The target is the glycine cleavage system transcriptional repressor from Gammaproteobacteria, possibly just one domain of it.

Target sequence: MSTTLIISAIAPNRPGMANDIAHLIQEFGTTILESHMTVMSNEFTVIMEVTGPWNALAKLEHQLPMKAHKLGMLTMLKRSDKLAEEPQWTAYRVIISDVKDRGIINQVTSFFAENHVNIEEVNCRTFLAPQSEALNGELKMTVTLDKTQPFDELRSKFEQFCKVSNLKAEITPLKNC

Starting minibinder sequence: MREPLPIRLRVSQSDDLEAIMRDIRREQRANPDKVLMVSVRWEGEIDPAHMRRFYALLARPFN

Structure prediction before any mutation:
Amino acid sequence: MSTTLIISAIAPNRPGMANDIAHLIQEFGTTILESHMTVMSNEFTVIMEVTGPWNALAKLEHQLPMKAHKLGMLTMLKRSDKLAEEPQWTAYRVIISDVKDRGIINQVTSFFAENHVNIEEVNCRTFLAPQSEALNGELKMTVTLDKTQPFDELRSKFEQFCKVSNLKAEITPLKNC
Amino acid sequence: MREPLPIRLRVSQSDDLEAIMRDIRREQRANPDKVLMVSVRWEGEIDPAHMRRFYALLARPFN
């Protein structure tokens, strides 16, 4: 088991924000394992998983809020224990087409929750067509299975769920990022 | 509200960051109505300079 810091930052968007936060993290002798960056309502947002020597993580945890604030960034940090042996998981892409009912999102997420499948990402796109029907849409998900969960069993359950729910869907392995 | 343009990357020390960035910008140009969302997982040992160069290249405006 190893310790990481989960760090989020938000600030008014400006050129150089991604570089500034990455530089600040590295100044403490820590490194970024993973980052997710986007702009929301003209705010730059990022969440990061950061690791490093115990001393460096401790310094980062104590000093980052003030140093980031001087750059105009609001930050939040949380210690997290990453499994020392990464559980071998496999990722799958789920695509549900021709979605006509917004309740479908809840049904599909409930299906995966009930089957103990982790949902990593959900992206839903809806089309409002004034001339034809109210909603049409597409739901894309990334889900992950622990190696102890047999994919063939899950796929069979998912296919039956989709058949009963009248959903046009597919679930396929996603081993390449 | 604009739709997200998710881009998911696994990046290692040996990757050509300029090529990755050209691909990202090509996707941006093809989807001008969408908001770029970049997710990066760093794989293996990464020189700090290599990692920072990626974020410096990414730090140009998200348009």
């Amino acid at each position: 088991m190893s310790t990481t810091l989960i760090i989020s930052a938000i600030a008014p968007n400006r050129p150089g924000m991604a570089n500034d936060i990455a530089h600040l993290i590295q100044e403490f002798g820590t490194t970024i394992l993973e980052s997710h960056m986007t702009v929301m309502s003209n705010e730059f947002t990022v969440i990061m998983e950061v690791t490093g020597p115990w001393n460096a993580l401790a310094k980062l945890e104590h000093q980052l809020p003030m140093k980031a604030h001087k750059l105009g960034m609001l930050t939040m940090l949380k210690r997290s224990d990453k499994l020392a042996e990464e559980p071998q998981w496999t990722a799958y892409r789920v695509i549900i087409s021709d979605v006509k009912d917004r309740g479908i999102i809840n049904q599909v997420t409930s299906f995966f929750a009930e089957n103990h499948v982790n949902i990593e990402e959900v992206n839903c796109r809806t089309f409002l067509a004034p001339q034809s029907e109210a909603l049409n849409g597409e739901l894309k998900m990334t889900v992950t299975l622990d190696k102890t969960q047999p994919f063939d069993e899950l796929r069979s359950k998912f296919e039956q769920f989709c058949k009963v729910s009248n959903l046009k869907a597919e679930i396929t392995p996603l081993k390449n990022c | 509200m604009r739709e997200p343009l998710p881009i998911r990357l696994r990046v290692s020390q040996s990757d050509d960051l300029e090529a990755i960035m050209r691909d990202i910008r090509r996707e941006q140009r093809a989807n001008p109505d969408k908001v770029l969302m970049v997710s990066v997982r760093w794989e293996g040992e990464i020189d700090p300079a290599h990692m920072r160069r990626f974020y410096a290249l990414l730090a140009r405006p998200f348009n």

All structures and binding effects described here are computed predictions, and nothing has been measured.

Step 1 is Arg10Lys, which ranks worse than the starting design. Arg10, on the binder's first strand, rests against the target's terminal Cys177, whereas the lysine variant cannot be placed with confidence. Lysine keeps the positive charge, so the broad, flat guanidinium group of arginine may be what matters here. The starting design remains the incumbent.

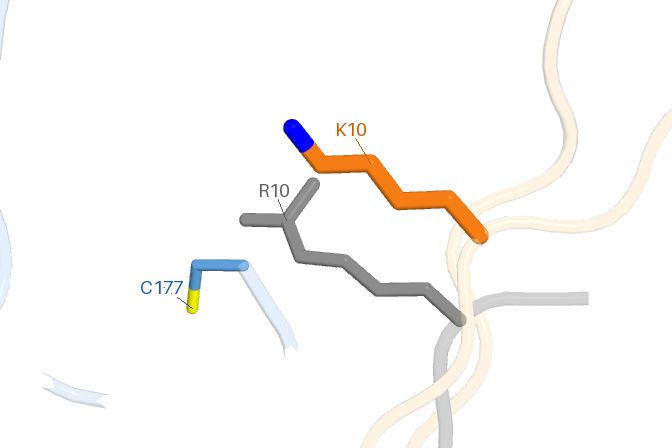
Arg10Lys near target Cys177, with the old side chain in gray, the new one in orange and target residues in blue. Only one of the repeated predictions is pictured each time, with dashes for its possible hydrogen bonds; the discussion ignores those that don't recur across predictions.

Step 2 tries Arg8Ile on the same strand, and the modelled interaction gets weaker. Binder Arg8 forms a salt bridge with target Glu121. Isoleucine is generally at home in a strand, but it is short and uncharged and cannot replace that pairing. No reliable bound arrangement emerges, and the substitution is dropped.

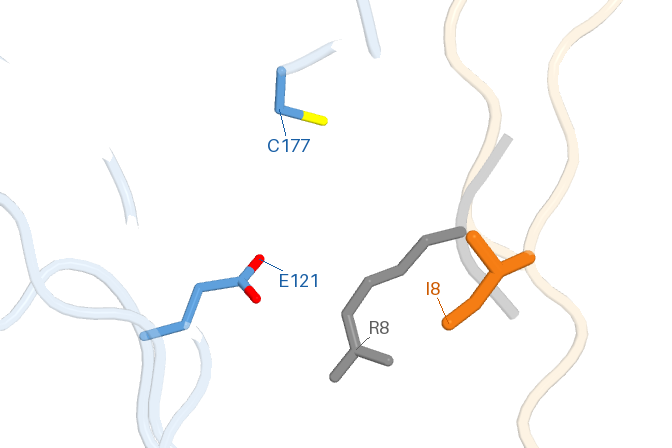
Arg8Ile shown with target Glu121 and Cys177.

Ala56Leu, in step 3, ranks far worse. Ala56 sits on the binder's second helix with its methyl group against target Asn19. With leucine the placement of the binder becomes uncertain, so any reason is an inference: there is probably too little room for a larger, greasy side chain against that polar residue.

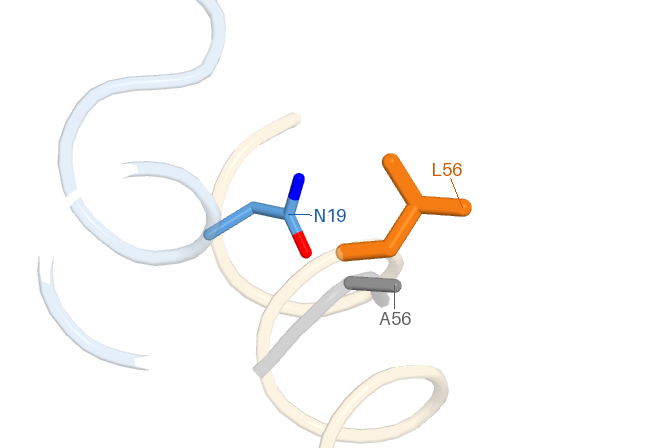
Ala56Leu beside target Asn19.

In step 4, Arg52Tyr makes the modelled interaction much weaker. Arg52, one turn earlier on that helix, both lies against target His23 and hydrogen bonds to it. Tyrosine can form hydrogen bonds too, but its rigid ring may not fit where a flexible chain does. This variant also lacks a dependable pose and is discarded.

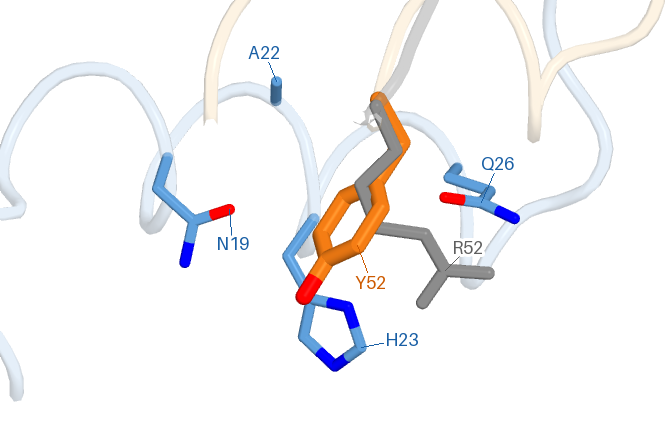
Arg52Tyr with target Asn19, Ala22, His23 and Gln26.

Step 5 combines Arg8Asn+Arg52Tyr and ranks far worse than the incumbent. The pair removes both the arginine that bridges to target Glu121 and the one that engages target His23, and no trustworthy complex results. Since Arg52Tyr alone already causes a large drop, this says little about asparagine at position 8, except that it does not rescue the tyrosine.

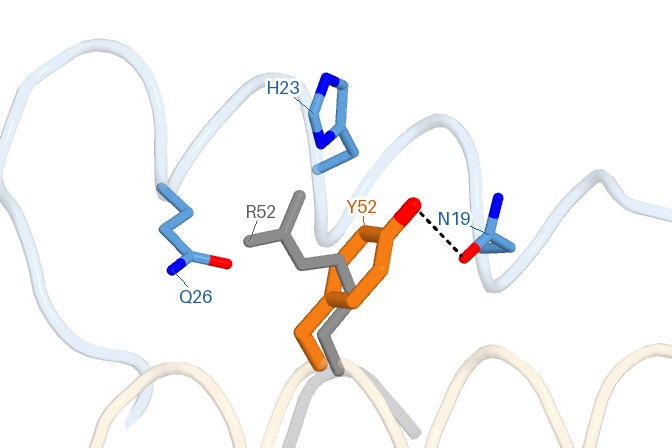
Arg52Tyr, from the double substitution, near target Asn19, His23 and Gln26.

With Ala59Ser in step 6, the modelled interaction gets stronger. Ala59, at the end of the binder's second helix, touches target Gly16 and Asn19 and shares a backbone hydrogen bond with Gly16. Serine keeps both Gly16 interactions and adds hydrogen bonds to the backbone of target Ala18 and Asn19.

Those residues lie in the first turn of a target helix, where backbone NH groups typically lack partners, so the small hydroxyl plausibly acts as a cap. Elsewhere, binder Arg52 moves its hydrogen bond from target His23 to Gln26, and binder Pro61 settles against target Pro15. This variant becomes the incumbent.

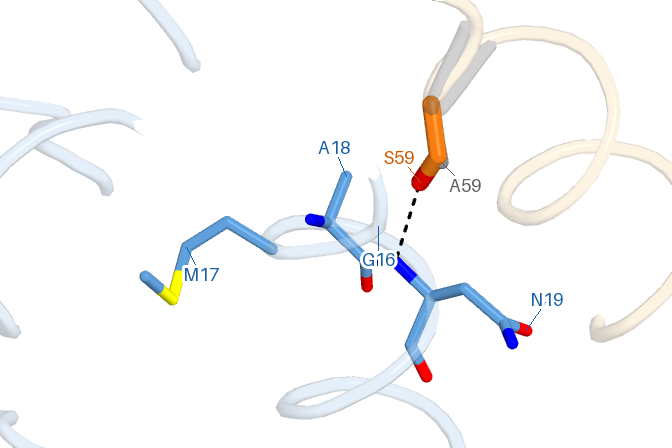
Ala59Ser with target Gly16, Met17, Ala18 and Asn19.

Step 7, Met51Val, ranks worse. Met51 reaches from the binder's second helix to target Ile32, while the shorter valine only grazes target Gln26. Binder Tyr55 also loses contact with Ile32, and Pro61 leaves target Pro15. Methionine's length seems to hold a small hydrophobic cluster together, and it stays.

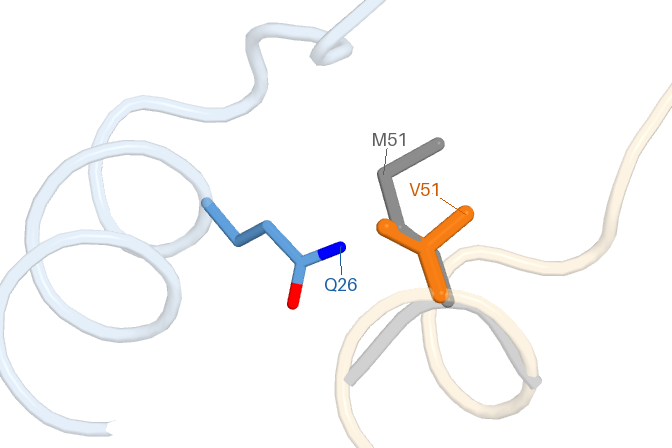
Met51Val next to target Gln26.

Step 8 pairs Met37Leu+Met51Ala, and the ranking is essentially unchanged. On the binder's second strand, Leu37 lies against target Thr38 just as methionine does. Ala51 gives up target Ile32 and only brushes Gln26. Binder Arg41 comes close to the like-charged target Lys82, Arg52 returns its hydrogen bond from target Gln26 to His23, and the Pro61 contact goes. The two substitutions could both be neutral or could cancel, and neither is carried forward from this step.

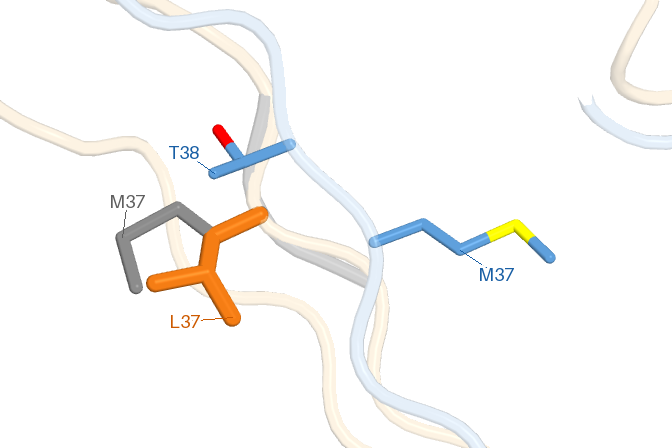
Binder Met37Leu with target Met37 and Thr38.

The modelled interaction gets weaker with Arg52Lys in step 9. In the incumbent, Arg52 lies on target His23 and hydrogen bonds to Gln26. Lysine makes only glancing contact with those two and Asn19, and binder Pro61 again leaves target Pro15. Positive charge alone is evidently not enough, and the position seems to need a flexible side chain whose polar end engages the target helix. Arginine is retained.

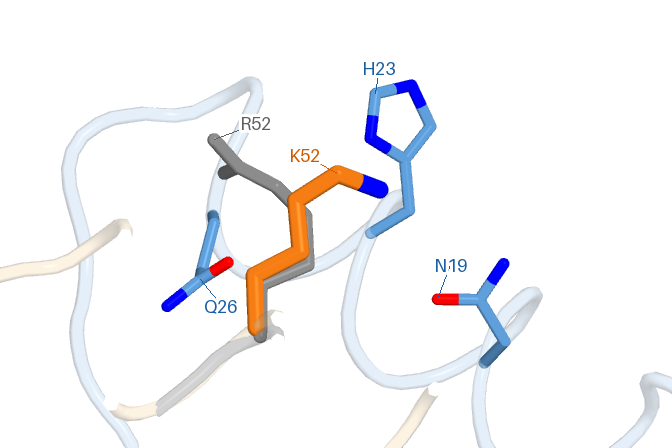
Arg52Lys facing target Asn19, His23 and Gln26.

Step 10, Leu9Glu+Asp23Glu, ranks about level with the incumbent. Neither binder position, on the first strand and first helix respectively, touches the target consistently before or after. Other contacts shuffle: binder Phe62 picks up target Asn13 and Met37, and Arg52 trades its bond to target Gln26 for one to His23. Meanwhile Ser59 loses its backbone bond to target Gly16 and Pro61 loses Pro15. With no net gain, the incumbent stands.

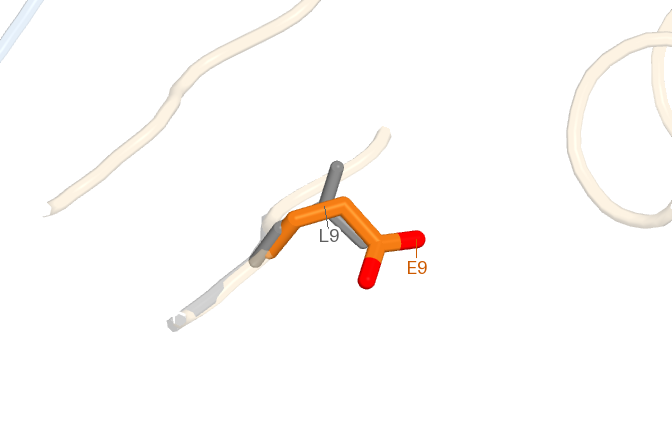
Leu9Glu, with no target residue close enough to be drawn.

In step 11, Arg10Lys+Ser39Leu ranks far worse. Ser39, on the binder's second strand, sits against target His36 and hydrogen bonds to it, while Arg10 has no lasting target contact in this incumbent. The variant has no convincing pose. Leucine cannot make the serine's side-chain hydrogen bond and may crowd the paired strands, but Arg10Lys is unfavorable alone in step 1, so the loss cannot be assigned to leucine only.

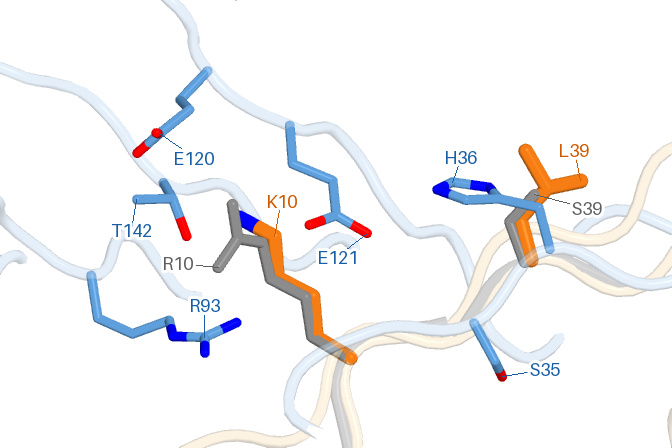
Ser39Leu and Arg10Lys laid onto the incumbent's pose, with target residues including Ser35, His36, Glu120 and Glu121.

Asp23Ile+Ser59Ala, step 12, weakens the modelled interaction. The binder shifts on the target, and Ile23 touches target Cys124 where aspartate had no regular partner. Ala59 still meets target Gly16 but loses the hydrogen bonds to Gly16, Ala18 and Asn19. Binder Arg8 gains a salt bridge with target Glu120, yet Arg41 nears target Lys82, and the contacts of Arg52 with Gln26 and Pro61 with Pro15 disappear. The result fits the value of Ser59 seen in step 6, although Ile23 may contribute. Both substitutions are set aside.

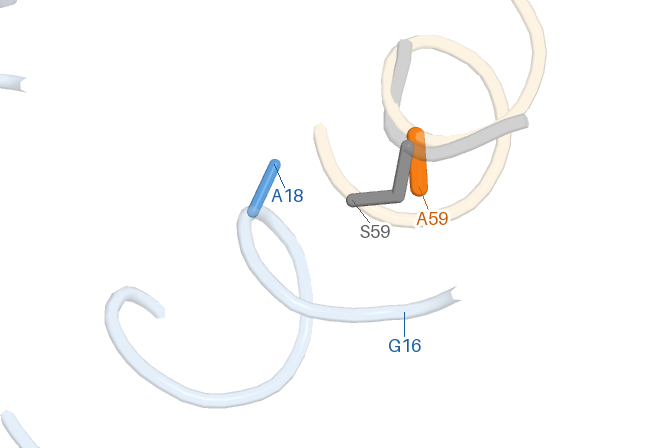
Ser59Ala near target Gly16 and Ala18.

Step 13 is Pro48Glu, and it ranks worse. Pro48, at the start of the binder's second helix, hydrogen bonds through its backbone to target Gln26. Glutamate keeps that bond and even adds packing against Gln26, so the contacts do not explain the drop. Proline, which is kept, may help by stiffening the beginning of the helix.

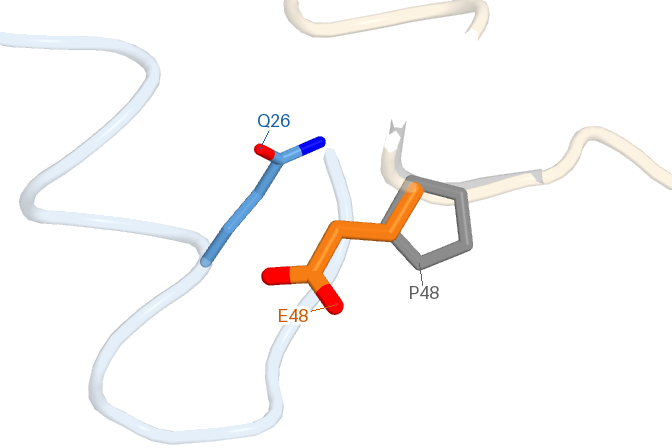
Pro48Glu beside target Gln26.

Ala19Glu in step 14 leaves the modelled interaction about as strong as before. This position on the binder's first helix makes no persistent contact with the target as either residue. The added charge appears tolerated but brings no advantage, so it is not adopted.

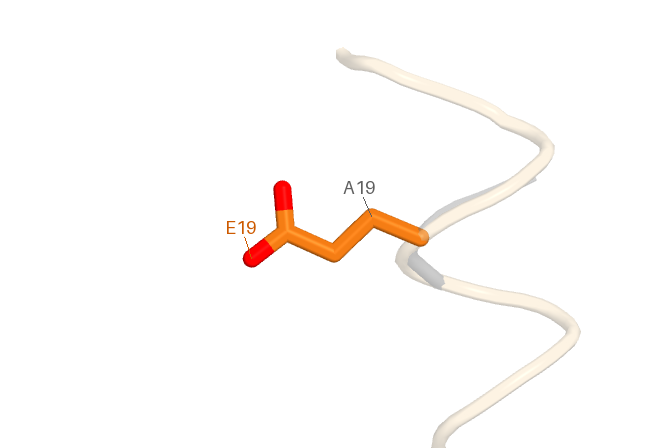
Ala19Glu, with no target residue near enough to show.

Step 15 introduces Glu27Phe+Val35Trp, and the design ranks far worse. Position 27, on the binder's first helix, stays out of steady contact with the target. On the second strand, Val35 only skims target Thr38 and Val39, whereas tryptophan packs against Thr38 and Met40, and binder Arg41 gains contact with target Glu34. These added contacts do not account for so large a fall. Either aromatic residue might disturb the binder's own fold, but the pair does not tell us which, and both are rejected.

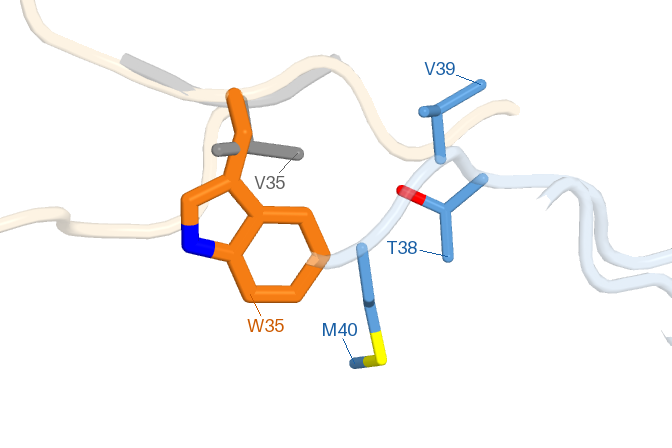
Val35Trp with target Thr38, Val39 and Met40.

The modelled interaction gets much weaker in step 16, with Tyr55Gln. From the binder's second helix, Tyr55 fits among target Ala18, Ala22, Ile32, Ser35 and Met37 and hydrogen bonds to Ser35. It thus spans the target's helix and strand, with a ring for the mostly nonpolar surface and a hydroxyl for the serine. Glutamine offers polarity without that broad face, which probably explains why no well-defined complex is found. Tyrosine stays.

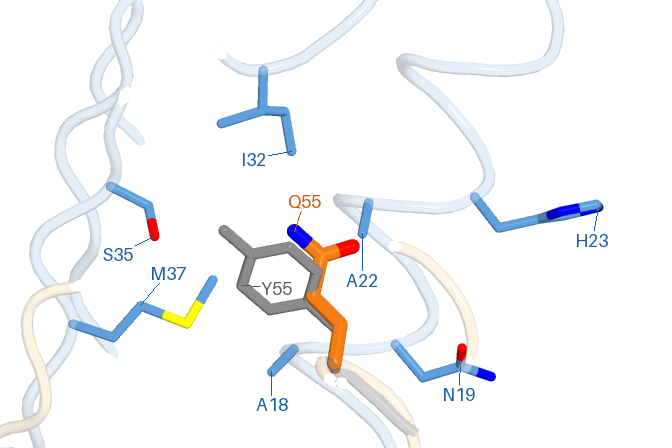
Tyr55Gln laid onto the incumbent's pose, among target residues including Ala18, Ala22, Ile32, Ser35 and Met37.

Step 17 tests Met37Leu alone, and it ranks better. Both side chains lie against target Thr38, so the contacts offer no clear reason. Leucine is less flexible than methionine and may provide similar hydrophobic packing with less ordering required. Looking back, this suggests that Met51Ala offsets a benefit from leucine in step 8, in line with the poorer showing of valine at position 51. The new incumbent carries Ala59Ser+Met37Leu.

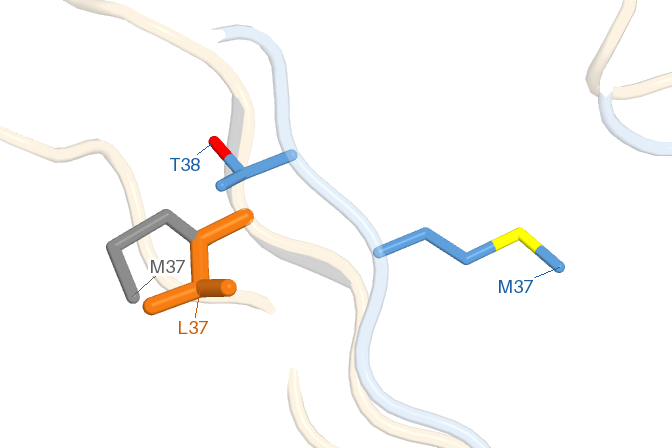
Binder Met37Leu, as a single substitution, beside target Met37 and Thr38.

Lys34Tyr, in step 18, gives a weaker modelled interaction. Lys34 sits in the loop before the binder's second strand and has no regular target partner, while tyrosine packs against target Arg125. An aromatic ring against arginine is often favorable, so the new contact does not explain the result. Lysine may simply suit this loop better, and it remains.

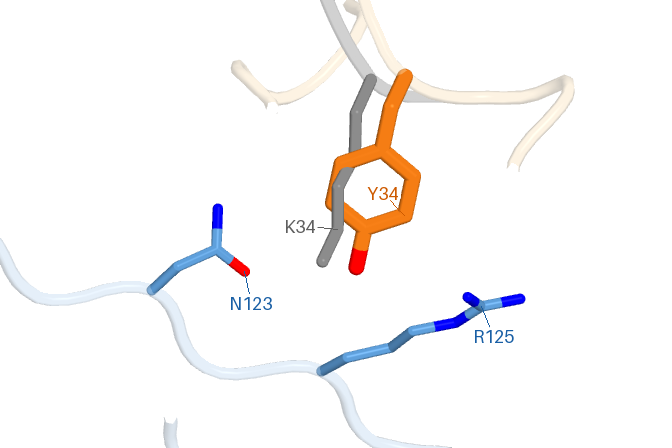
Lys34Tyr near target Asn123 and Arg125.

Step 19 makes Arg52Gln+Arg60Pro, and the design ranks better. In this incumbent Arg52 only packs against target His23. Gln52 lies against target Ala22 and His23 and hydrogen bonds to the side chains of Asn19 and Gln26 and the backbone of Asn19 and His23. Its amide can both donate and accept hydrogen bonds, which suits this polar helix face and is something neither lysine nor tyrosine offers in the same flexible form.

Position 60, in the loop after the binder's second helix, has no steady target contact as either residue, though proline could shape the tail. Binder Phe62 now rests on target Met37 and Thr38, and Met51 gains target Gln26, while Ala56 loses target Asn19. The two substitutions are not separated, so the credit belongs to the pair, and both are kept.

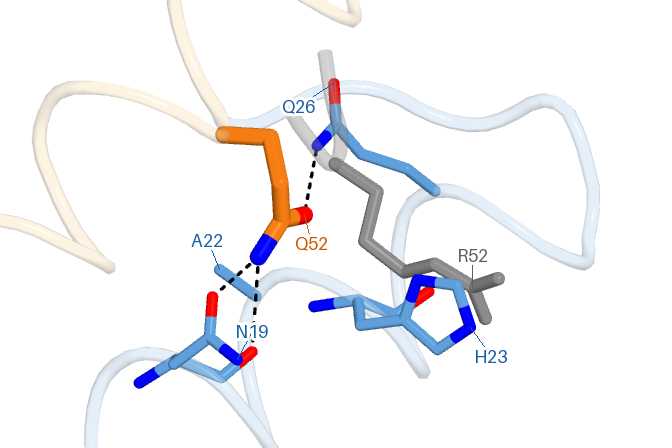
Arg52Gln with target Asn19, Ala22, His23 and Gln26.

The best design overall therefore carries Met37Leu+Arg52Gln+Ala59Ser+Arg60Pro. It ranks far better than the start, and its interface is predicted with confidence.

Final minibinder sequence: MREPLPIRLRVSQSDDLEAIMRDIRREQRANPDKVLLVSVRWEGEIDPAHMQRFYALLSPPFN

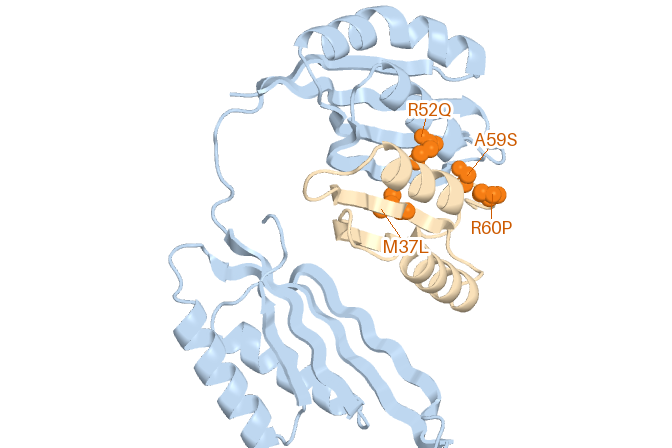
The final complex, with the target in pale blue, the binder in pale orange and the side chains that differ from the start as orange spheres.

For this target, the predictions favor a binder that pairs with a strand and lays a helix alongside it. Binder Val38, Val40 and Trp42 form backbone hydrogen bonds with target Met37, Ser35 and Leu33, and the backbone of binder Leu36 bonds to target Thr38. Along that strand, the best design has leucine at 37 against target Thr38, a small hydroxyl at 39 for His36, arginine at 41 for a salt bridge with Glu34, and tryptophan at 42 over Ile32 and Leu33.

On the binder's helix, the predictions favor tyrosine at 55 between the target's helix and strand, a long hydrophobic residue at 51 to reach Ile32, and serine at 59 to meet the backbone at the start of the target helix. Glutamine at 52, together with proline at 60, does best against target Asn19, His23 and Gln26, and in that design binder Phe62 covers target Met37, Thr38 and Val39. Proline at 48 and arginine at 8 and 10 are worth keeping, although the Arg8 salt bridge is absent from the final model.

The predictions argue against bulk at 56, tyrosine or lysine at 52, shortening 51 and removing the ring at 55. They also discourage adding large hydrophobic residues at the margins just to gain contact, since the variants with Ile23, Tyr34 or Trp35 each touch more of the target at that position and still rank worse.